Side-chain swaps in a nanobody against a PqqD family protein

The starting design is a nanobody that lays its CDR1 and CDR3 loops across a PqqD family protein from unclassified Candidatus Rokubacteria, covering a strand edge and the helices beside it. All structures and outcomes here are computational predictions, not measurements. Numbering runs sequentially along each chain, with no antibody scheme applied.

Target: MILSKSPATAWRVIEGEAVILSLDTKVFRGLNAVGSRVWELIDGRRSVDEIVTEIVGEFEVAPEVATRDVGTFVAELLEKRLVTAAPP

Starting design: DVQLVESGGGLVQAGGSLRLSCAASGFTFRYAYMYWGRQAPGKGREWVSGINDNGGKTAYASSVKGRFTISRDNAKNTLYLQMNNLKPEDTALYYCAKGPFGQWGDPDYWGQGTQVTVSS

Predicted complex (target, then binder):
């Protein structure tokens, strides 16, 4: 499954950290640096596993731990309709 | 699995100092916001202090500001609370807590706690 940002979101980077607005719910959420990097990597070209690989290569985190944490985070973004998934 | 293991509590005289530690594992510690909370006998859990992922931003409850210092060592996956000028009203079970991955938010995991008892 390949991940894309939902067209129903607006977002901006403020002081190196992303802020996301759901246009459907009008709820804001703030991301920290690693969350903002995950959000950046959600660009219609990568699966969750590919995003995890990039995070492990850029941050000091064990692959098992990154798989769980990034996976949980992306699952929340999908549930909140901030991200969409499509077959490759 | 996420684990938060607090240590460093004990019995101390008023005016004394203690340093609490929280050993973290099972999550991306260096990229999580971390917190200390406490629960005094007969009271609800109270927020004490918080720290962002790189340690550049800290916050304290007014009751402890100027006496307590939160810090972290991301190389050791350890959170600290330096408690100076302790008072009997600081007596409580102290908990380490973590924020959710990748975002600002309320703690989603709490440790078992370490007891701090301040005698007069």
């Amino acid at each position: 499954m390949i991940l894309s940002k939902s067209p129903a979101t607006a977002w901006r980077v403020i002081e190196g950290e992303a802020v996301i607005l759901s246009l459907d719910t009008k709820v804001f959420r703030g991301l920290n640096a690693v969350g903002s990097r995950v959000w950046e990597l959600i660009d219609g070209r990568r699966s969750v596993d590919e995003i995890v690989t990039e995070i492990v290569g850029e941050f000091e985190v064990a692959p098992e731990v990154a798989t769980r944490d990034v996976g949980t985070f992306v699952a929340e973004l999908l549930e909140k309709r901030l991200v969409t998934a499509a077959p490759p | 699995d996420v684990q938060l293991v607090e240590s460093g509590g004990g019995l101390v005289q008023a005016g004394g100092s203690l340093r609490l530690s929280c050993a973290a594992s099972g999550f991306t510690f260096r990229y999580a916001y971390m917190y200390w909370g406490r629960q005094a006998p007969g009271k609800g859990r109270e927020w004490v202090s918080g720290i962002n992922d790189n340690g550049g931003k800290t916050a304290y409850a007014s009751s402890v500001k100027g006496r307590f210092t939160i810090s972290r060592d991301n190389a050791k996956n350890t959170l600290y609370l330096q408690m100076n000028n302790l008072k009997p009203e600081d007596t409580a079970l102290y908990y380490c807590a973590k924020g959710p991955f990748g975002q600002w938010g309320d703690p989603d995991y709490w440790g078992q706690g370490t007891q701090v008892t301040v005698s007069s």

In CDR3, Phe101 nestles among target Val34, Asp69, Val70 and Phe73. Gly102 and Trp104 pair backbone to backbone with target Asn32 and Gly30, while Gln103 hydrogen-bonds to target Arg29 and Glu76. In CDR1, Thr28 lies against target Val61 and Val65, Arg30 forms a salt bridge with target Glu60, Tyr31 covers target Val34 and Phe59, and Tyr33 rests on target Asn32. Each trial tests a swap on the incumbent, the best design so far.

Trial 1, Phe101Leu, underperforms the starting design in silico by a wide margin. The phenylalanine ring occupies a largely hydrophobic site between target helices, and with leucine there is no reliable placement to inspect. Leucine is also hydrophobic, so the site may need the size or flat shape of the ring.

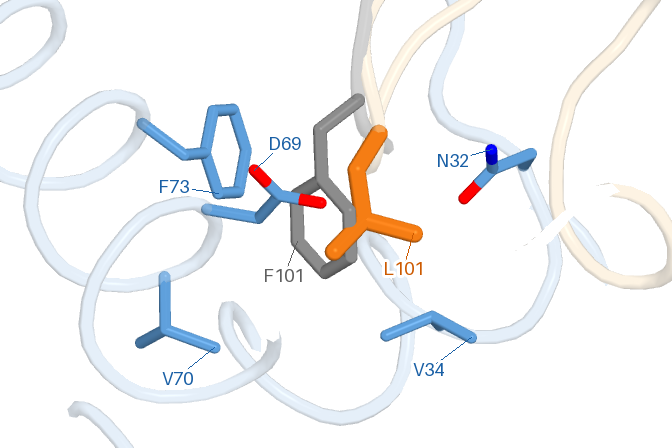
Phe101Leu near target Val34, Asp69, Val70 and Phe73, with the old side chain gray, the new one orange and target residues blue. In every panel, a dashed line is a polar contact in that particular model; the text follows the consensus of the predictions, so the two can differ.

Trial 2, Tyr31Ile, outperforms the starting design in silico and becomes the incumbent. Isoleucine keeps the contact with target Val34 and Phe59 but gives up tyrosine's hydrogen bonds to Asn32 and the Glu60 backbone. Its neighbours adjust: binder Arg30 trades its salt bridge for hydrogen bonds to the backbone of target Phe59 and Glu60, Tyr33 bonds to target Glu17, and Thr28 lets go of target Asp69. A compact hydrophobic group seems sufficient for this patch, and may let the loop settle better.

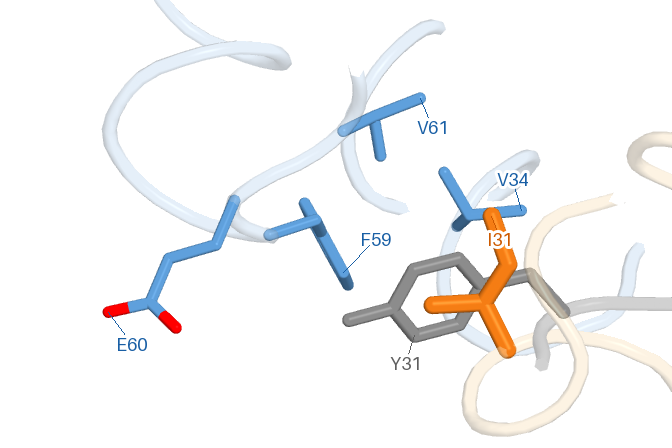
Tyr31Ile beside target Val34, Phe59, Glu60 and Val61.

In trial 3, Gly102Pro heavily underperforms in silico. Glycine makes a main-chain hydrogen bond with target Asn32, whereas the proline variant cannot be positioned with any certainty. Proline adds bulk, restricts the backbone and has no amide hydrogen, so it plausibly disturbs a close approach that glycine permits.

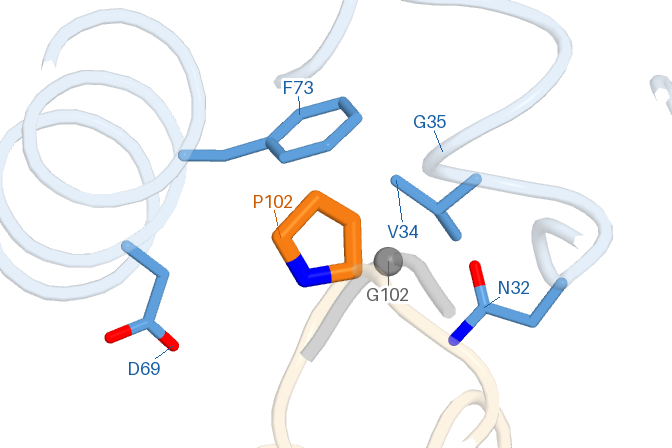
Gly102Pro with target Asn32, Val34, Gly35 and Phe73.

Trial 4 is Phe101Ile, which underperforms the incumbent severely in silico. As with leucine, no trustworthy arrangement emerges to replace the ring's contacts with target Val34, Asp69, Val70 and Phe73. Two differently branched aliphatic side chains now give the same result, strengthening the inference that this site prefers a broad aromatic surface.

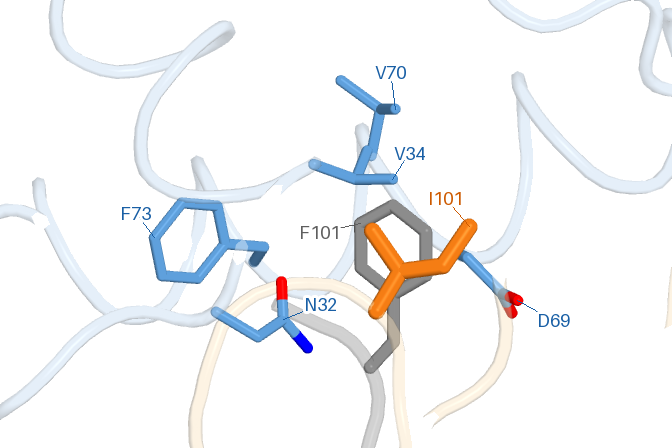
Phe101Ile among target Val34, Asp69, Val70 and Phe73.

Trial 5 moves to CDR2 with Lys57Ala, and the variant greatly underperforms in silico. In the incumbent, the lysine forms salt bridges with target Glu15 and Glu17. Alanine, short and neutral, makes no lasting contact. The likely cost is the loss of a positive charge that can reach this acidic patch.

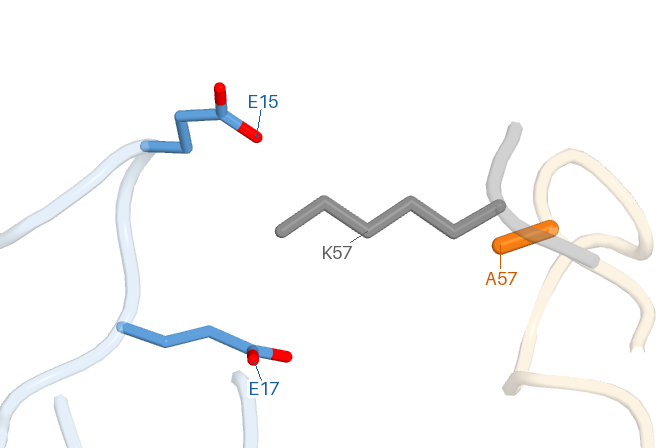
Lys57Ala opposite target Glu15 and Glu17.

Gln103Met, in trial 6, performs about level with the incumbent in silico and is not kept. Methionine lies against target Leu31 and Phe73 just as glutamine does, but lacks its hydrogen bond to Glu76. Either that bond contributes little, or a more hydrophobic side chain makes up for it.

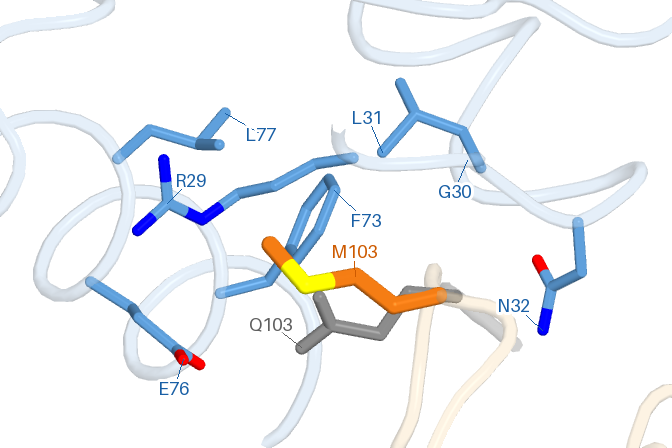
Gln103Met near target Leu31, Phe73 and Glu76.

In trial 7, Gln103Trp outperforms the incumbent in silico and is carried forward. The indole retains glutamine's contacts with target Leu31 and Phe73 and a hydrogen bond to Glu76, while spreading onto Arg29, Leu77, Lys80 and Leu82. The backbones of binder Trp103 and Pro100 also bond to target Asn32, although Trp104 loses a hydrogen bond to target Glu17. Tryptophan suits a hydrophobic surface with a polar rim, but the gain could come from the loop's adjustment as well as from the side chain.

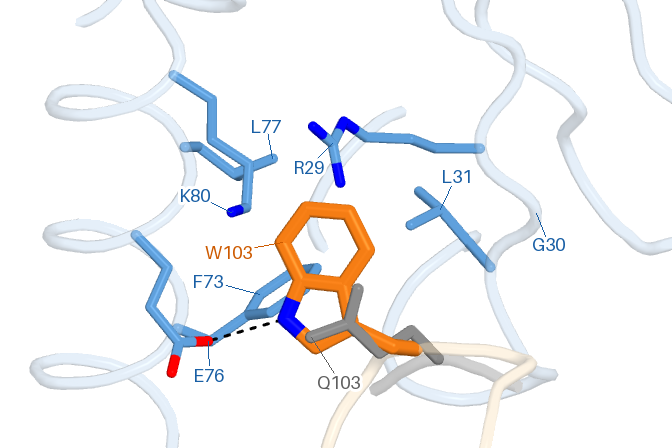
Gln103Trp with target Arg29, Leu31, Phe73, Glu76, Leu77 and Lys80.

Trial 8, Trp103Phe, underperforms in silico, so tryptophan stays. The smaller ring still meets target Leu31, Phe73, Glu76 and Leu77, but no longer reaches Arg29, Lys80 or Leu82 and cannot donate a hydrogen bond to Glu76. The backbone bonds from binder positions 100 and 103 to target Asn32 disappear too. An aromatic ring alone apparently does not reproduce tryptophan's effect in this design.

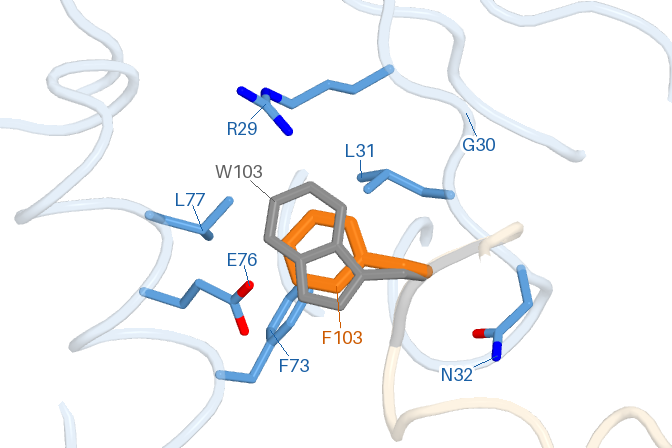
Trp103Phe beside target Leu31, Phe73, Glu76 and Leu77.

With Tyr33Thr, trial 9 outperforms the incumbent in silico by a wide margin, and the swap is kept. Tyrosine lies across target Glu17 and Asn32, hydrogen-bonding to Glu17 and the Ala33 backbone, whereas threonine simply bonds to Asn32. Binder Asn52 now touches and hydrogen-bonds to target Glu17, and Ile31 extends its contact to target Val61. Removing the large ring may let CDR1 and CDR2 sit more snugly. The gain comes despite losing the Lys57 salt bridge to target Glu15, the Pro100 bond to target Asn32 and Arg30's packing against target Glu60.

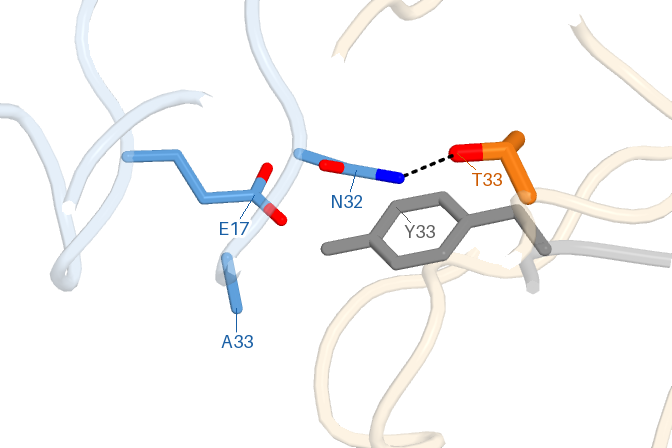
Tyr33Thr near target Glu17, Asn32 and Ala33.

Trial 10, Asp53Ser, strongly underperforms in silico. This CDR2 aspartate sits close to the like charge of target Glu17, which looks unfavorable, but it also rests against Asn32 and Ala33 and hydrogen-bonds to the backbone of Ala33 and Val34. Serine holds none of these contacts, and binder Asn52 loses target Glu17, even as Lys57 regains target Glu15. The carboxylate's hold on the backbone appears to outweigh any repulsion.

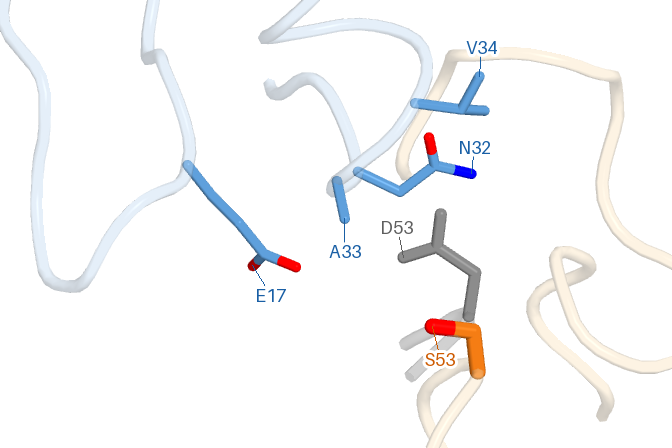
Asp53Ser with target Glu17, Asn32, Ala33 and Val34.

In trial 11, Gly102Met underperforms the incumbent in silico by a long way. The main-chain bond to target Asn32 survives, and methionine adds contacts with Val34, Gly35, Asp69, Val70 and Phe73. Much of that surface is already used by binder Phe101, which loses target Val34, while Ile31 comes away from target Phe59 and Val61. The added side chain probably competes with its own neighbours for space.

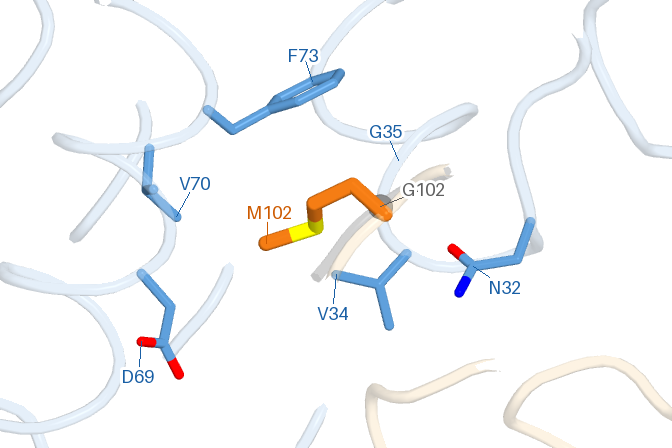
Gly102Met among target Asn32, Val34, Gly35, Asp69, Val70 and Phe73.

Trial 12, Arg30Tyr, roughly matches the incumbent in silico, and arginine remains. Arginine hydrogen-bonds to the backbone of target Phe59 and Glu60. Tyrosine keeps the Glu60 bond and leans on Val61 instead. This looks like an even trade, suggesting that positive charge is dispensable here.

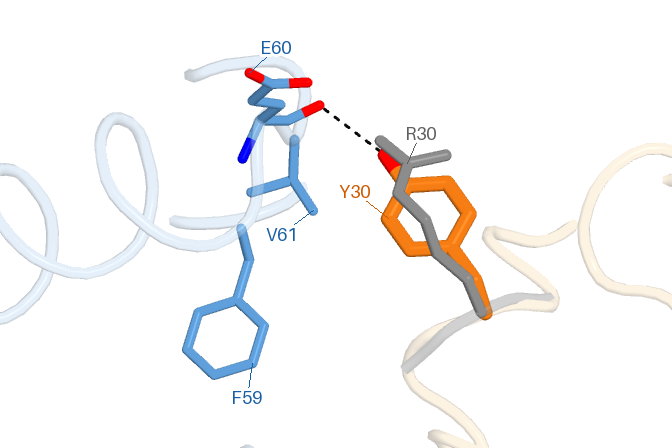
Arg30Tyr beside target Phe59, Glu60 and Val61.

Gly102Arg, in trial 13, severely underperforms in silico. The modelled placement is too uncertain to say what becomes of glycine's backbone bond to target Asn32. A long, charged side chain presumably meets the same shortage of room as methionine, with the further cost of burying a charge.

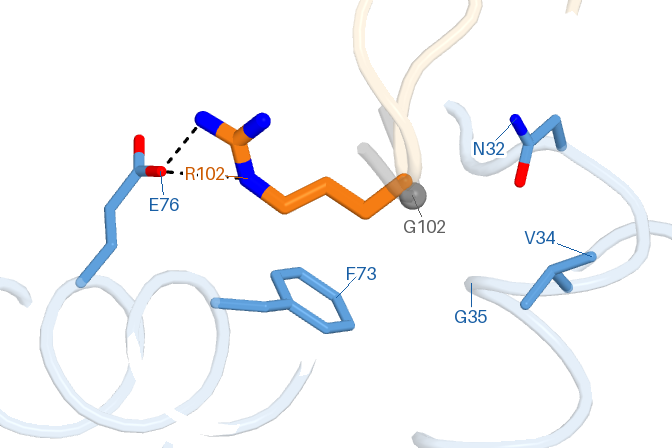
Gly102Arg near target Asn32, Gly35, Phe73 and Glu76.

Trial 14, Trp103Val, comes out about even with the incumbent in silico and is not adopted. Valine only grazes target Gly30, Leu31, Asn32 and Phe73, giving up tryptophan's broad coverage and its hydrogen bond to Glu76. The contacts do not explain why this costs so little. The position may matter less once Thr33 is present, but no trial tests that directly.

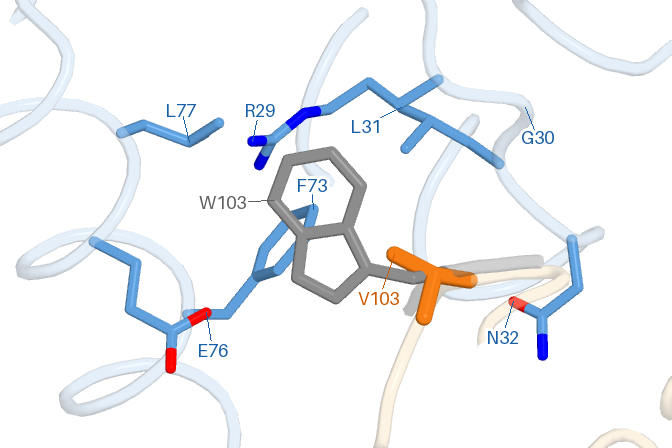
Trp103Val with target Gly30, Leu31, Asn32, Phe73 and Glu76.

In trial 15, Thr28Leu greatly underperforms in silico. Threonine by now merely brushes target Val61 and Val65, and leucine makes fuller contact with both and with Ala66. Binder Gly26 and Trp104 gain contacts as well. However, Ile31 loses target Val61, and Thr33 and Asn52 lose their hydrogen bonds to target Asn32 and Glu17. These are the interactions that arrived with Tyr33Thr, so extra bulk at the edge may shift the binder out of a better seat.

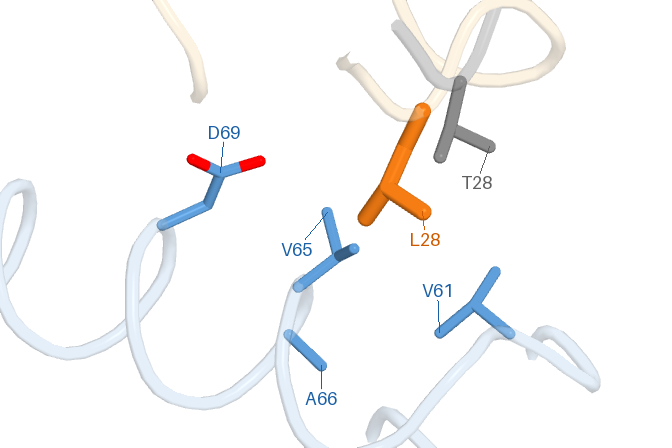
Thr28Leu beside target Val61, Val65, Ala66 and Asp69.

Trial 16, Gly102Trp, heavily underperforms the incumbent in silico. Tryptophan preserves the backbone bond to target Asn32 and lies against Gly35 and Phe73, but binder Phe101 loses target Val34, Val70 and Phe73. As with methionine, a side chain here seems to gain its contacts at the expense of the neighbouring ring.

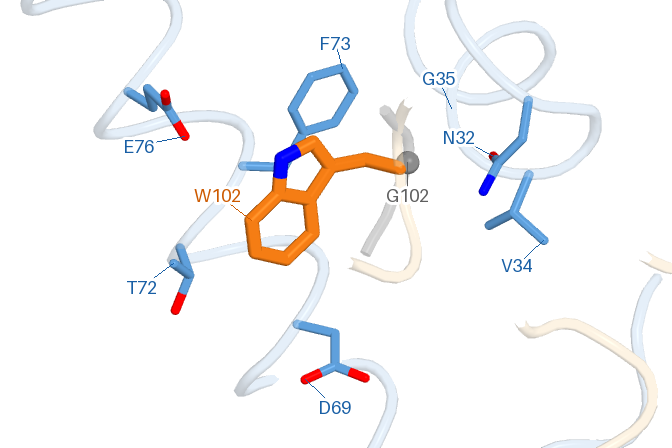
Gly102Trp among target Asn32, Val34, Gly35 and Phe73.

The best design overall is the one from trial 9, carrying Tyr31Ile/Tyr33Thr/Gln103Trp. It far outperforms the starting design in silico, and its interface is predicted with confidence.

Final design: DVQLVESGGGLVQAGGSLRLSCAASGFTFRIATMYWGRQAPGKGREWVSGINDNGGKTAYASSVKGRFTISRDNAKNTLYLQMNNLKPEDTALYYCAKGPFGWWGDPDYWGQGTQVTVSS

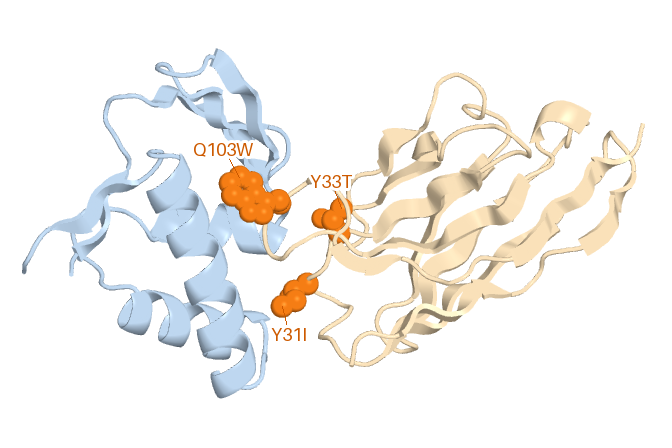
The whole final complex, with the target pale blue, the binder pale orange and the Tyr31Ile/Tyr33Thr/Gln103Trp side chains as orange spheres.

Against this target, the predictions favor a CDR3 that pairs its backbone with target Gly30 and Asn32, through Trp104 and Gly102, and sets Phe101 among target Val34, Val70 and Phe73. Position 101 does best with its aromatic ring, and position 102 with no side chain. Position 103 is more forgiving, though not in a simple order of size: tryptophan improves on glutamine and phenylalanine, yet valine roughly equals it in the final setting.

In CDR1, the predictions favor a compact hydrophobic residue at 31 against target Val34, Phe59 and Val61, and a small polar one at 33 beside target Asn32, while position 30 accepts arginine or tyrosine. In CDR2, they favor Asp53 against the backbone of target Ala33 and Val34, and a positive Lys57 that joins Asn52 at target Glu17. The swaps to avoid are aliphatic replacements at 101, proline or large side chains at 102, leucine at 28, and trimming Asp53 or Lys57. Added local contact tends to be a poor bargain in these models when it displaces neighbours that already fit.